Engineer: A tryptophan on one of the target's strands lies in the middle of this site, with the binder's first two helices against it. The target is a DUF2188 domain-containing protein from Telmatospirillum, possibly just one domain.

Target sequence: MPASDWKTITTDDYAADGISTVERAEFGRSTVDIFPCPQNKGKWKYVIDGKVWGWSDDRESAMRDAEVNGWDSEANTLYGRHMRP

Starting minibinder, 92 residues: MSLPARFAERVLRGQENWAQGVRRGILTKEEAADAIEAFGERFGLRRLARRLLDVFMRYADMLKSERAFRAFMREVREVLREFVREEEERLR

This is the structural model for those sequences.
Amino acid sequence: MPASDWKTITTDDYAADGISTVERAEFGRSTVDIFPCPQNKGKWKYVIDGKVWGWSDDRESAMRDAEVNGWDSEANTLYGRHMRP
Amino acid sequence: MSLPARFAERVLRGQENWAQGVRRGILTKEEAADAIEAFGERFGLRRLARRLLDVFMRYADMLKSERAFRAFMREVREVLREFVREEEERLR
């Protein structure tokens, strides 16, 4: 079931990045966080299950890119668990 | 386009995002390397991820050069092309 809502979360998880709040959503079994990049104004990072996964040129792009990469969906069905030798 | 090829196209775009992030100073090379490893773990593709990581690390300090960036992307495409061929054979 795709996530329908993003929520603002206060967290210590990104203190090293200078971030105290993130926007969080769930996509399948993945938890995704997005936040503005402190070093590059206007850019956003997205984090999937605690790992920085990429960046985008604005908030809405980060949401779309995070959803595409966060889905434990068709790609995992085709090439995840079943693709291991 | 086969399903492995569609997946490889997605992987190619992710590799480009990470390399562009590094060349532009948005991501550190350590963050990009960690992302490649996380990709391999998440999708159960550790052999592919190691090959992509090896390519990335050869270029990581020179991605601001347009020639080096294009060479990086060319090598990623070759790795992914071989991956697609192997997967299509395995799935027959």

Analyst: That is target Trp53. All structures and binding outcomes here are computed, not measured.

Engineer: Every replacement is in the binder. Does p.Gly14Arg, in helix 1, strengthen its hold?

Analyst: Yes, predicted binding strengthens. Glycine makes no steady contact, whereas arginine reaches far enough to hydrogen-bond to target Tyr46 and rest against Asn69. That added reach probably outweighs binder Leu3 losing target Leu78. This becomes the baseline.

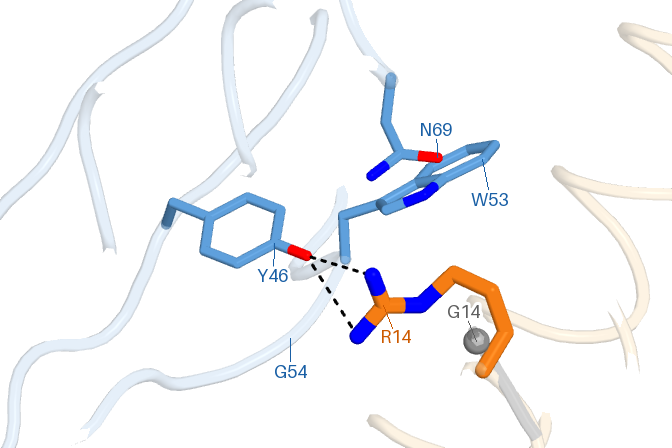
Position 14 in p.Gly14Arg, with the old side chain gray, the new one orange, and target Tyr46, Trp53 and Asn69 blue. In every panel, a dashed line is a polar contact in that particular model; the description keeps to bonds found in a majority of the models.

Engineer: Does p.Arg14Ile/p.Arg42Lys weaken binding?

Analyst: Yes, it is predicted to. The shorter Ile14 loses target Tyr46 and only grazes Asn69. In helix 2, Lys42 keeps the salt bridge to target Asp49 and the contact with Trp53, but loses Ser30 and Ser73. Either replacement could be responsible, and neither stays.

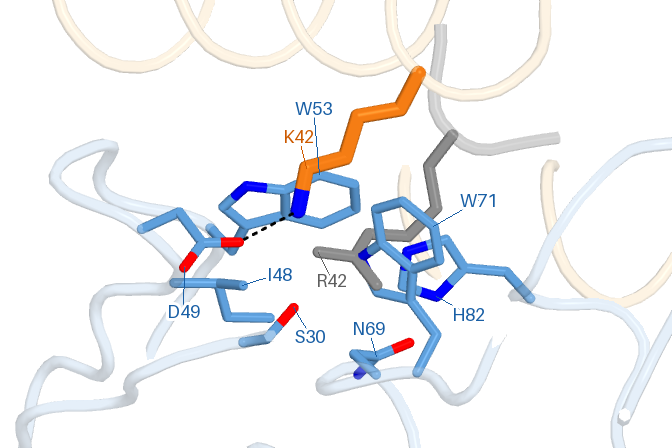
p.Arg42Lys near target Ser30, Asp49 and Trp53.

Engineer: Does p.Arg6Tyr/p.Ile26Asp weaken the interaction?

Analyst: Yes, severely in the prediction, with no reliable docking arrangement. Arg6 has no steady contact to lose, but Ile26, in a loop, nestles against target Asn40, Lys43 and Trp55. Aspartate plausibly suits that aromatic ring poorly, though the tyrosine may contribute.

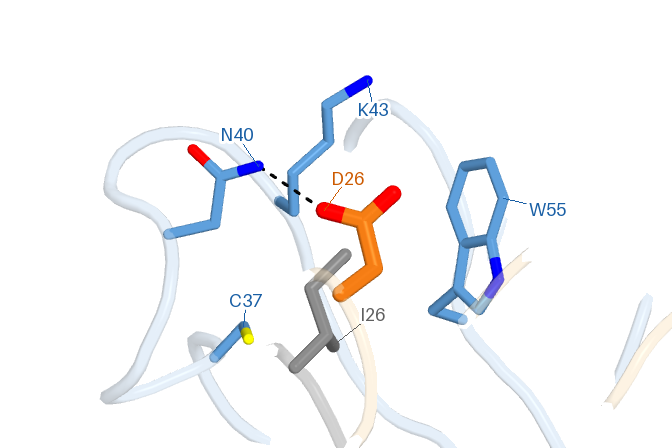
p.Ile26Asp beside target Asn40, Lys43 and Trp55.

Engineer: Does p.Pro4Phe/p.Arg14Met raise, lower or preserve binding?

Analyst: It roughly preserves modelled binding. Position 4 trades target Tyr79 for Met83. Met14 gives up the Tyr46 hydrogen bond and just brushes target Trp53 and Asn69. Either that bond is dispensable or the phenylalanine compensates. The baseline stands.

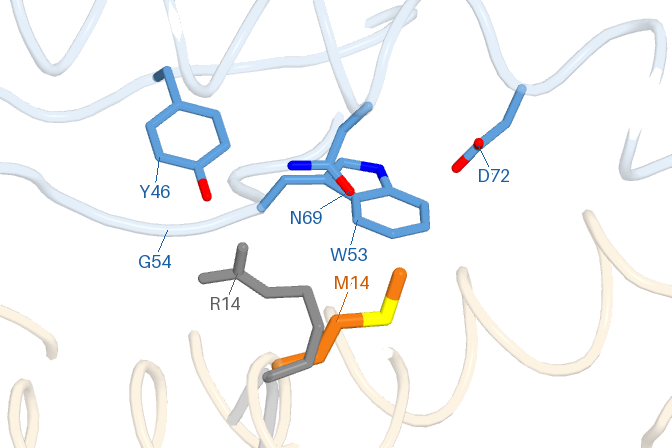
p.Arg14Met near target Tyr46, Trp53 and Asn69.

Engineer: Is binding better or worse with p.Leu27Gln/p.Arg42Gln?

Analyst: Worse, by the prediction. Loop residue Leu27 lies against target Lys45 and Trp55, while glutamine makes only faint contacts. Neutral Gln42 loses the salt bridge to target Asp49, along with Ser30 and Trp53. Both losses could matter.

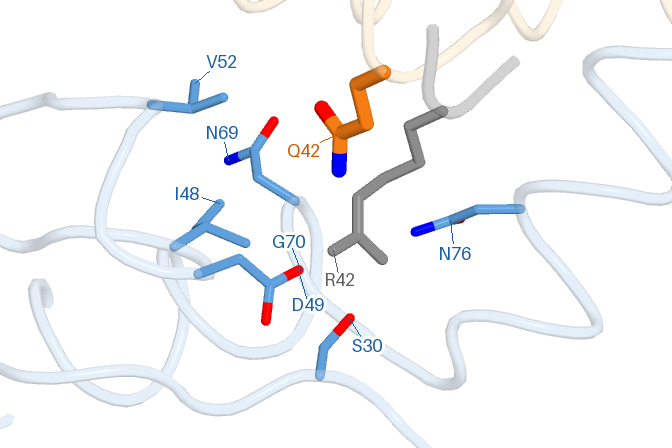
p.Arg42Gln near target Ser30, Asp49 and Val52.

Engineer: Does p.Glu31Met/p.Glu41Gln, both in helix 2, strengthen the hold?

Analyst: No, predicted binding falls sharply, and no placement is convincing. Glu41 has no steady partner. Glu31 forms a salt bridge with target Lys45 despite sitting near the like-charged Asp17, so losing that bridge is the likelier cause.

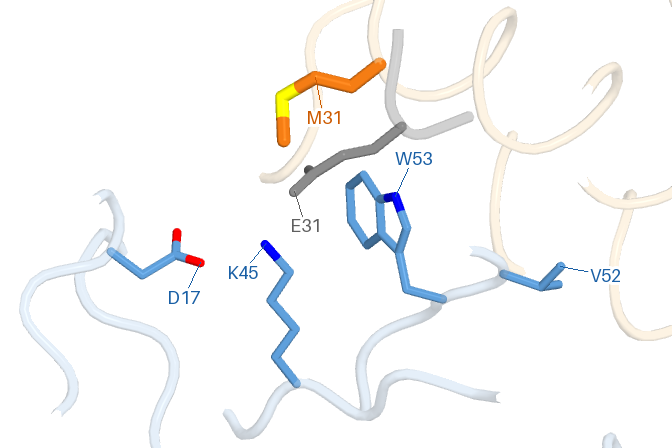
p.Glu31Met near target Asp17 and Lys45.

Engineer: Does p.Phe7Met/p.Arg24Gln weaken binding?

Analyst: No, it is predicted to strengthen it. Flexible Met7 keeps phenylalanine's contact with target Tyr79 and adds Met83. Gln24 removes a positive charge near target Lys43 and makes a backbone hydrogen bond to Asn40. Either helix 1 change could help, and both enter the baseline.

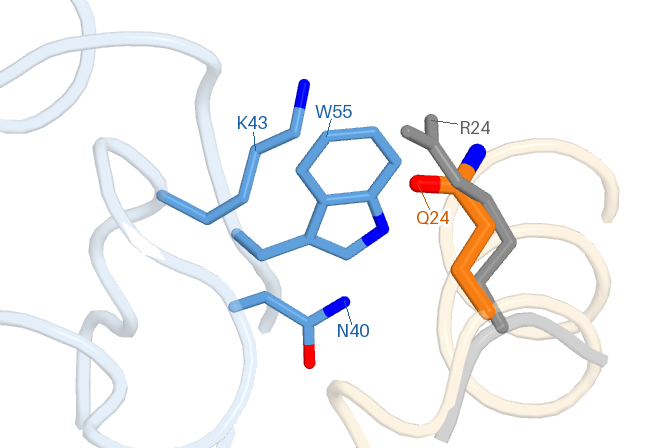
p.Arg24Gln beside target Asn40 and Lys43.

Engineer: Does p.Arg6Gln/p.Arg90Leu weaken the interaction?

Analyst: No, the modelled interaction is essentially unaffected. Position 6 lets go of target Met83, and position 90, in helix 4, loses a light touch on Leu78 and Tyr79. These contacts seem peripheral. The baseline is unchanged.

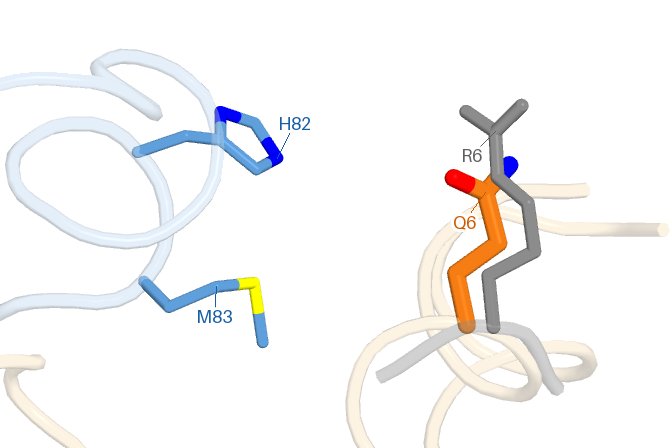
p.Arg6Gln near target His82 and Met83.

Engineer: Does p.Arg14Gln/p.Gly21Val raise, lower or preserve binding?

Analyst: It lowers predicted binding greatly, leaving no dependable pose. In this baseline, Arg14 hydrogen-bonds to target Tyr46 and the Trp53 backbone, and Gly21 skims Trp55. Since methionine at 14 appears tolerated, crowding by valine is a reasonable suspect, though unproven.

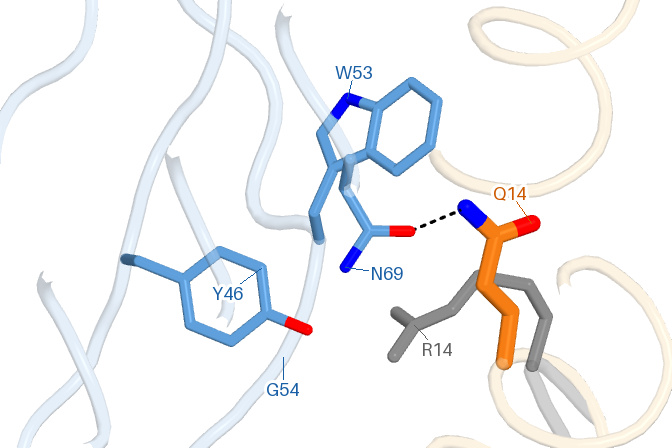
p.Arg14Gln near target Tyr46 and Trp53.

Engineer: Does binding improve or decline with p.Leu3Ser/p.Glu87Gln?

Analyst: It declines in the model, and the binder shifts. Ser3 swaps leucine's nonpolar contact with target Tyr79 and Met83 for a backbone hydrogen bond to Tyr79. In helix 4, Gln87 loses glutamate's hydrogen bond to that same tyrosine. Together they apparently loosen the grip around it.

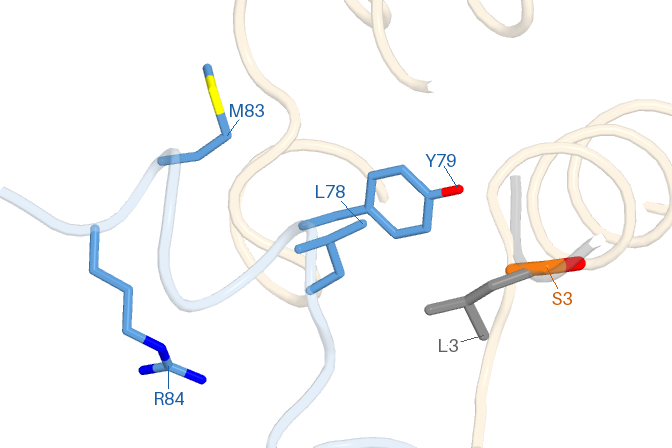
p.Leu3Ser beside target Tyr79 and Met83.

Engineer: Does p.Arg10Asn/p.Ala35Gly strengthen the hold?

Analyst: No, computed binding gets weaker. Asn10 exchanges a salt bridge with target Asp72 for a hydrogen bond to Asn76. Gly35, like alanine, only grazes the target, but may make helix 2 less stable. The pose moves, and binder Phe39 and Arg42 come off target Trp53.

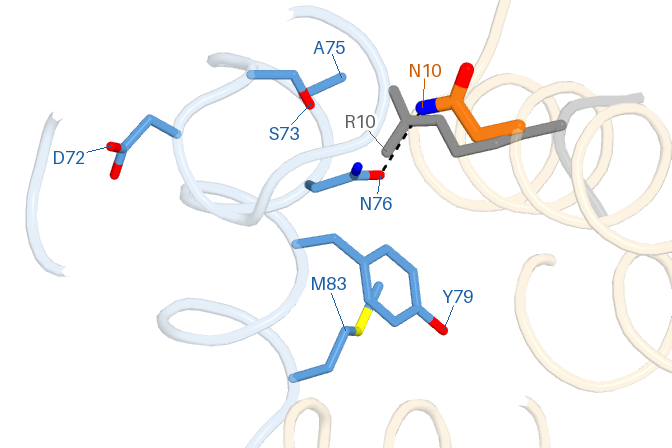
p.Arg10Asn near target Asp72 and Asn76.

Engineer: Does p.Arg10Lys/p.Arg14Tyr weaken binding?

Analyst: No, predicted binding looks unaffected. Lys10 preserves the salt bridge to target Asp72. Tyr14 replaces arginine's hydrogen bonds with packing against target Trp53 and Asn69, plus a hydrogen bond to Asn69. That seems an even trade, so the baseline stays.

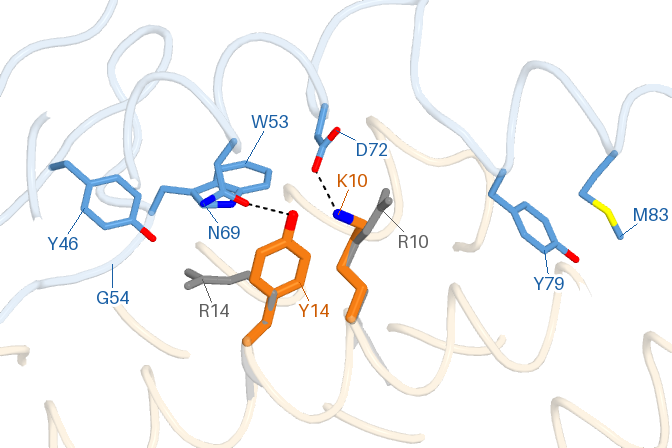
p.Arg10Lys/p.Arg14Tyr near target Trp53, Asn69 and Asp72.

Engineer: Does p.Glu31Gly/p.Phe43Ile weaken the interaction?

Analyst: Yes, the modelled interaction weakens. Gly31 abandons target Lys45 and Val52. In helix 2, the smaller Ile43 touches target Asn76 instead of Asp72 and Tyr79. Binder Phe39 and Arg42 also lose target Trp53, so the damage seems to spread along the helix.

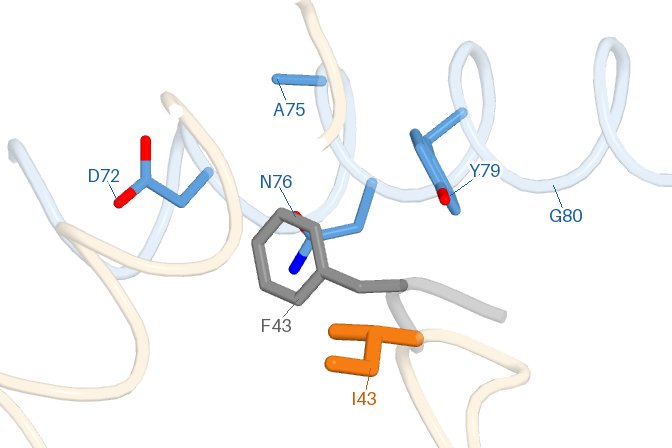
p.Phe43Ile near target Asp72, Asn76 and Tyr79.

Engineer: Does p.Met7Lys raise, lower or preserve binding?

Analyst: It lowers predicted binding. Lysine hardly reaches target Tyr79 and loses Met83, while binder Leu45, Phe83 and Glu87 all lose Tyr79 too. This lone replacement suggests that a charge disrupts the largely nonpolar cluster around the tyrosine.

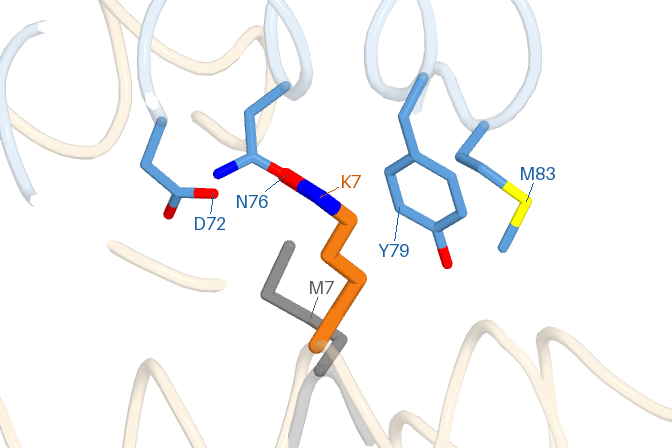
p.Met7Lys beside target Tyr79 and Met83.

Engineer: Is binding better or worse with p.Glu31Val/p.Arg90Pro?

Analyst: Much worse, the prediction says, with no trustworthy arrangement. Valine cannot form the salt bridge to target Lys45. Arg90 offers only marginal contacts, but proline could disturb the end of helix 4, so the blame remains uncertain.

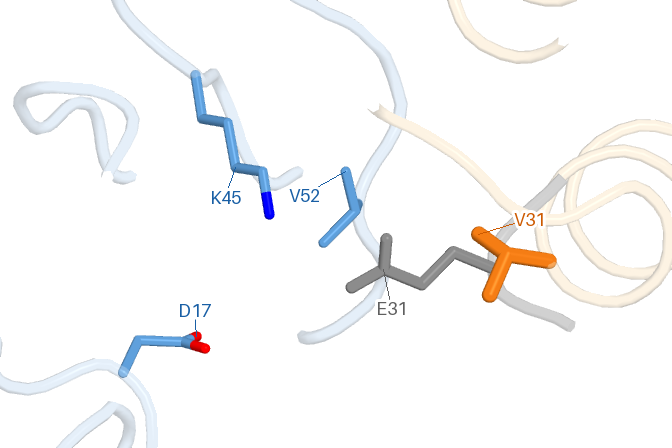
p.Glu31Val near target Asp17, Lys45 and Val52.

Engineer: Does p.Arg10Gln/p.Ala35Phe strengthen the hold?

Analyst: No, predicted binding gets far weaker. Gln10 trades the bridge to target Asp72 for a hydrogen bond to Asn76. Phe35 gains contact with target Val52 and Trp53, yet binder Gln24 and Leu27 lose Asn40 and Lys45, respectively. The lost charge, the added bulk or both may be responsible.

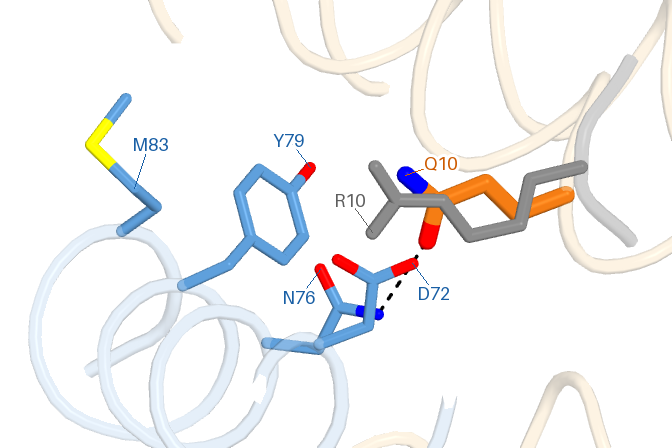
p.Arg10Gln near target Asp72 and Asn76.

Engineer: Does p.Trp18Asn/p.Arg42Lys weaken binding?

Analyst: No, it strengthens modelled binding. Asn18, in helix 1, keeps tryptophan's hydrogen bond to the target Trp53 backbone with much less bulk. Lys42 retains target Asp49 and Trp53 and adds Ser30 and Ser73. Binder Ala35 settles onto Trp53, and Arg14 trades its former hydrogen bonds for Trp53 packing and a bond to target Asn69, although Gln24 loses target Asn40. Lys42 also appears in an earlier, weaker variant, so its value may depend on its neighbours. Both replacements are kept.

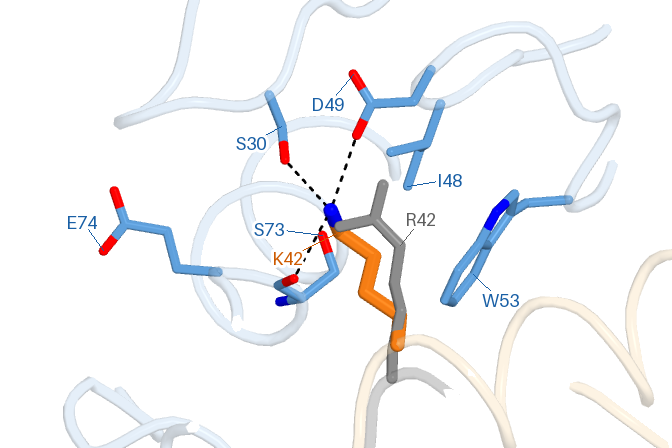
p.Arg42Lys near target Ser30, Asp49, Trp53 and Ser73.

Engineer: Does p.Leu27Phe/p.Glu31Asp weaken the interaction?

Analyst: Yes, heavily in the prediction. Phe27 keeps target Trp55 but moves from Lys45 to Gly54. Asp31 retains the charge yet makes no steady contact, presumably being too short to reach Lys45. Binder Asn18 and Phe43 also lose target Trp53.

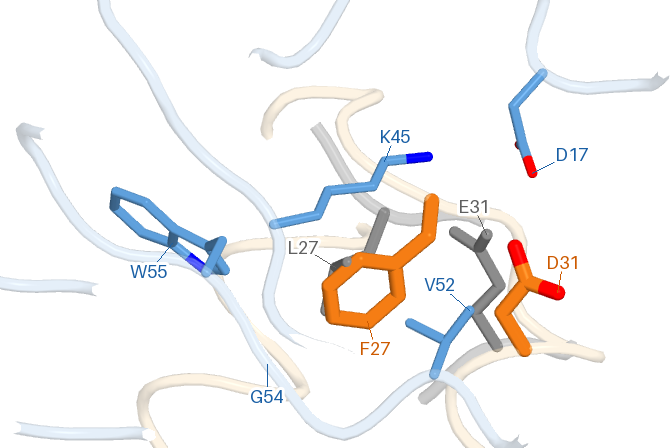
p.Leu27Phe/p.Glu31Asp near target Lys45, Gly54 and Trp55.

Engineer: Which design is best overall?

Analyst: The one carrying p.Phe7Met/p.Gly14Arg/p.Trp18Asn/p.Arg24Gln/p.Arg42Lys. It has a confidently modelled interface and is predicted to bind far better than the start.

Final sequence: MSLPARMAERVLRRQENNAQGVRQGILTKEEAADAIEAFGEKFGLRRLARRLLDVFMRYADMLKSERAFRAFMREVREVLREFVREEEERLR

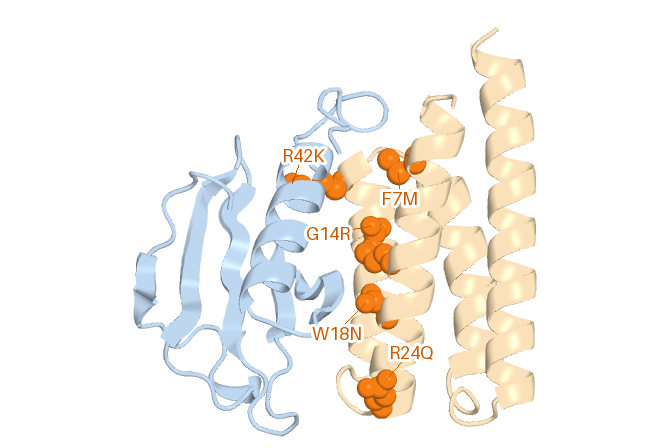
The final complex, with the target pale blue, the binder pale orange and the changed side chains as orange spheres.

Engineer: What does this target want from a binder?

Analyst: The predictions favor surrounding target Trp53 with binder Ala35, Ala38, Phe39, Phe43 and a long side chain at 14, where arginine helps and tyrosine or methionine seems tolerated. Binder Asn17 and Asn18 hydrogen-bond to the backbone of target Trp55 and Trp53, while aliphatic Ile26 and Leu27 cover Trp55. Target Tyr79 suits nonpolar partners such as binder Leu3 and Met7, plus a hydrogen bond from Glu87.

They also favor three charge pairs: arginine or lysine at 10 for target Asp72, the same at 42 for Asp49, and glutamate at 31 for Lys45. Every variant replacing Glu31 fares worse, though always alongside another replacement.

The clearest thing to avoid is lysine at 7. With less certainty, because the evidence comes from paired replacements, the predictions disfavor breaking those salt bridges, polar residues at 3, 26 or 27, a positive charge at 24, and extra bulk at 21, 27 or 35.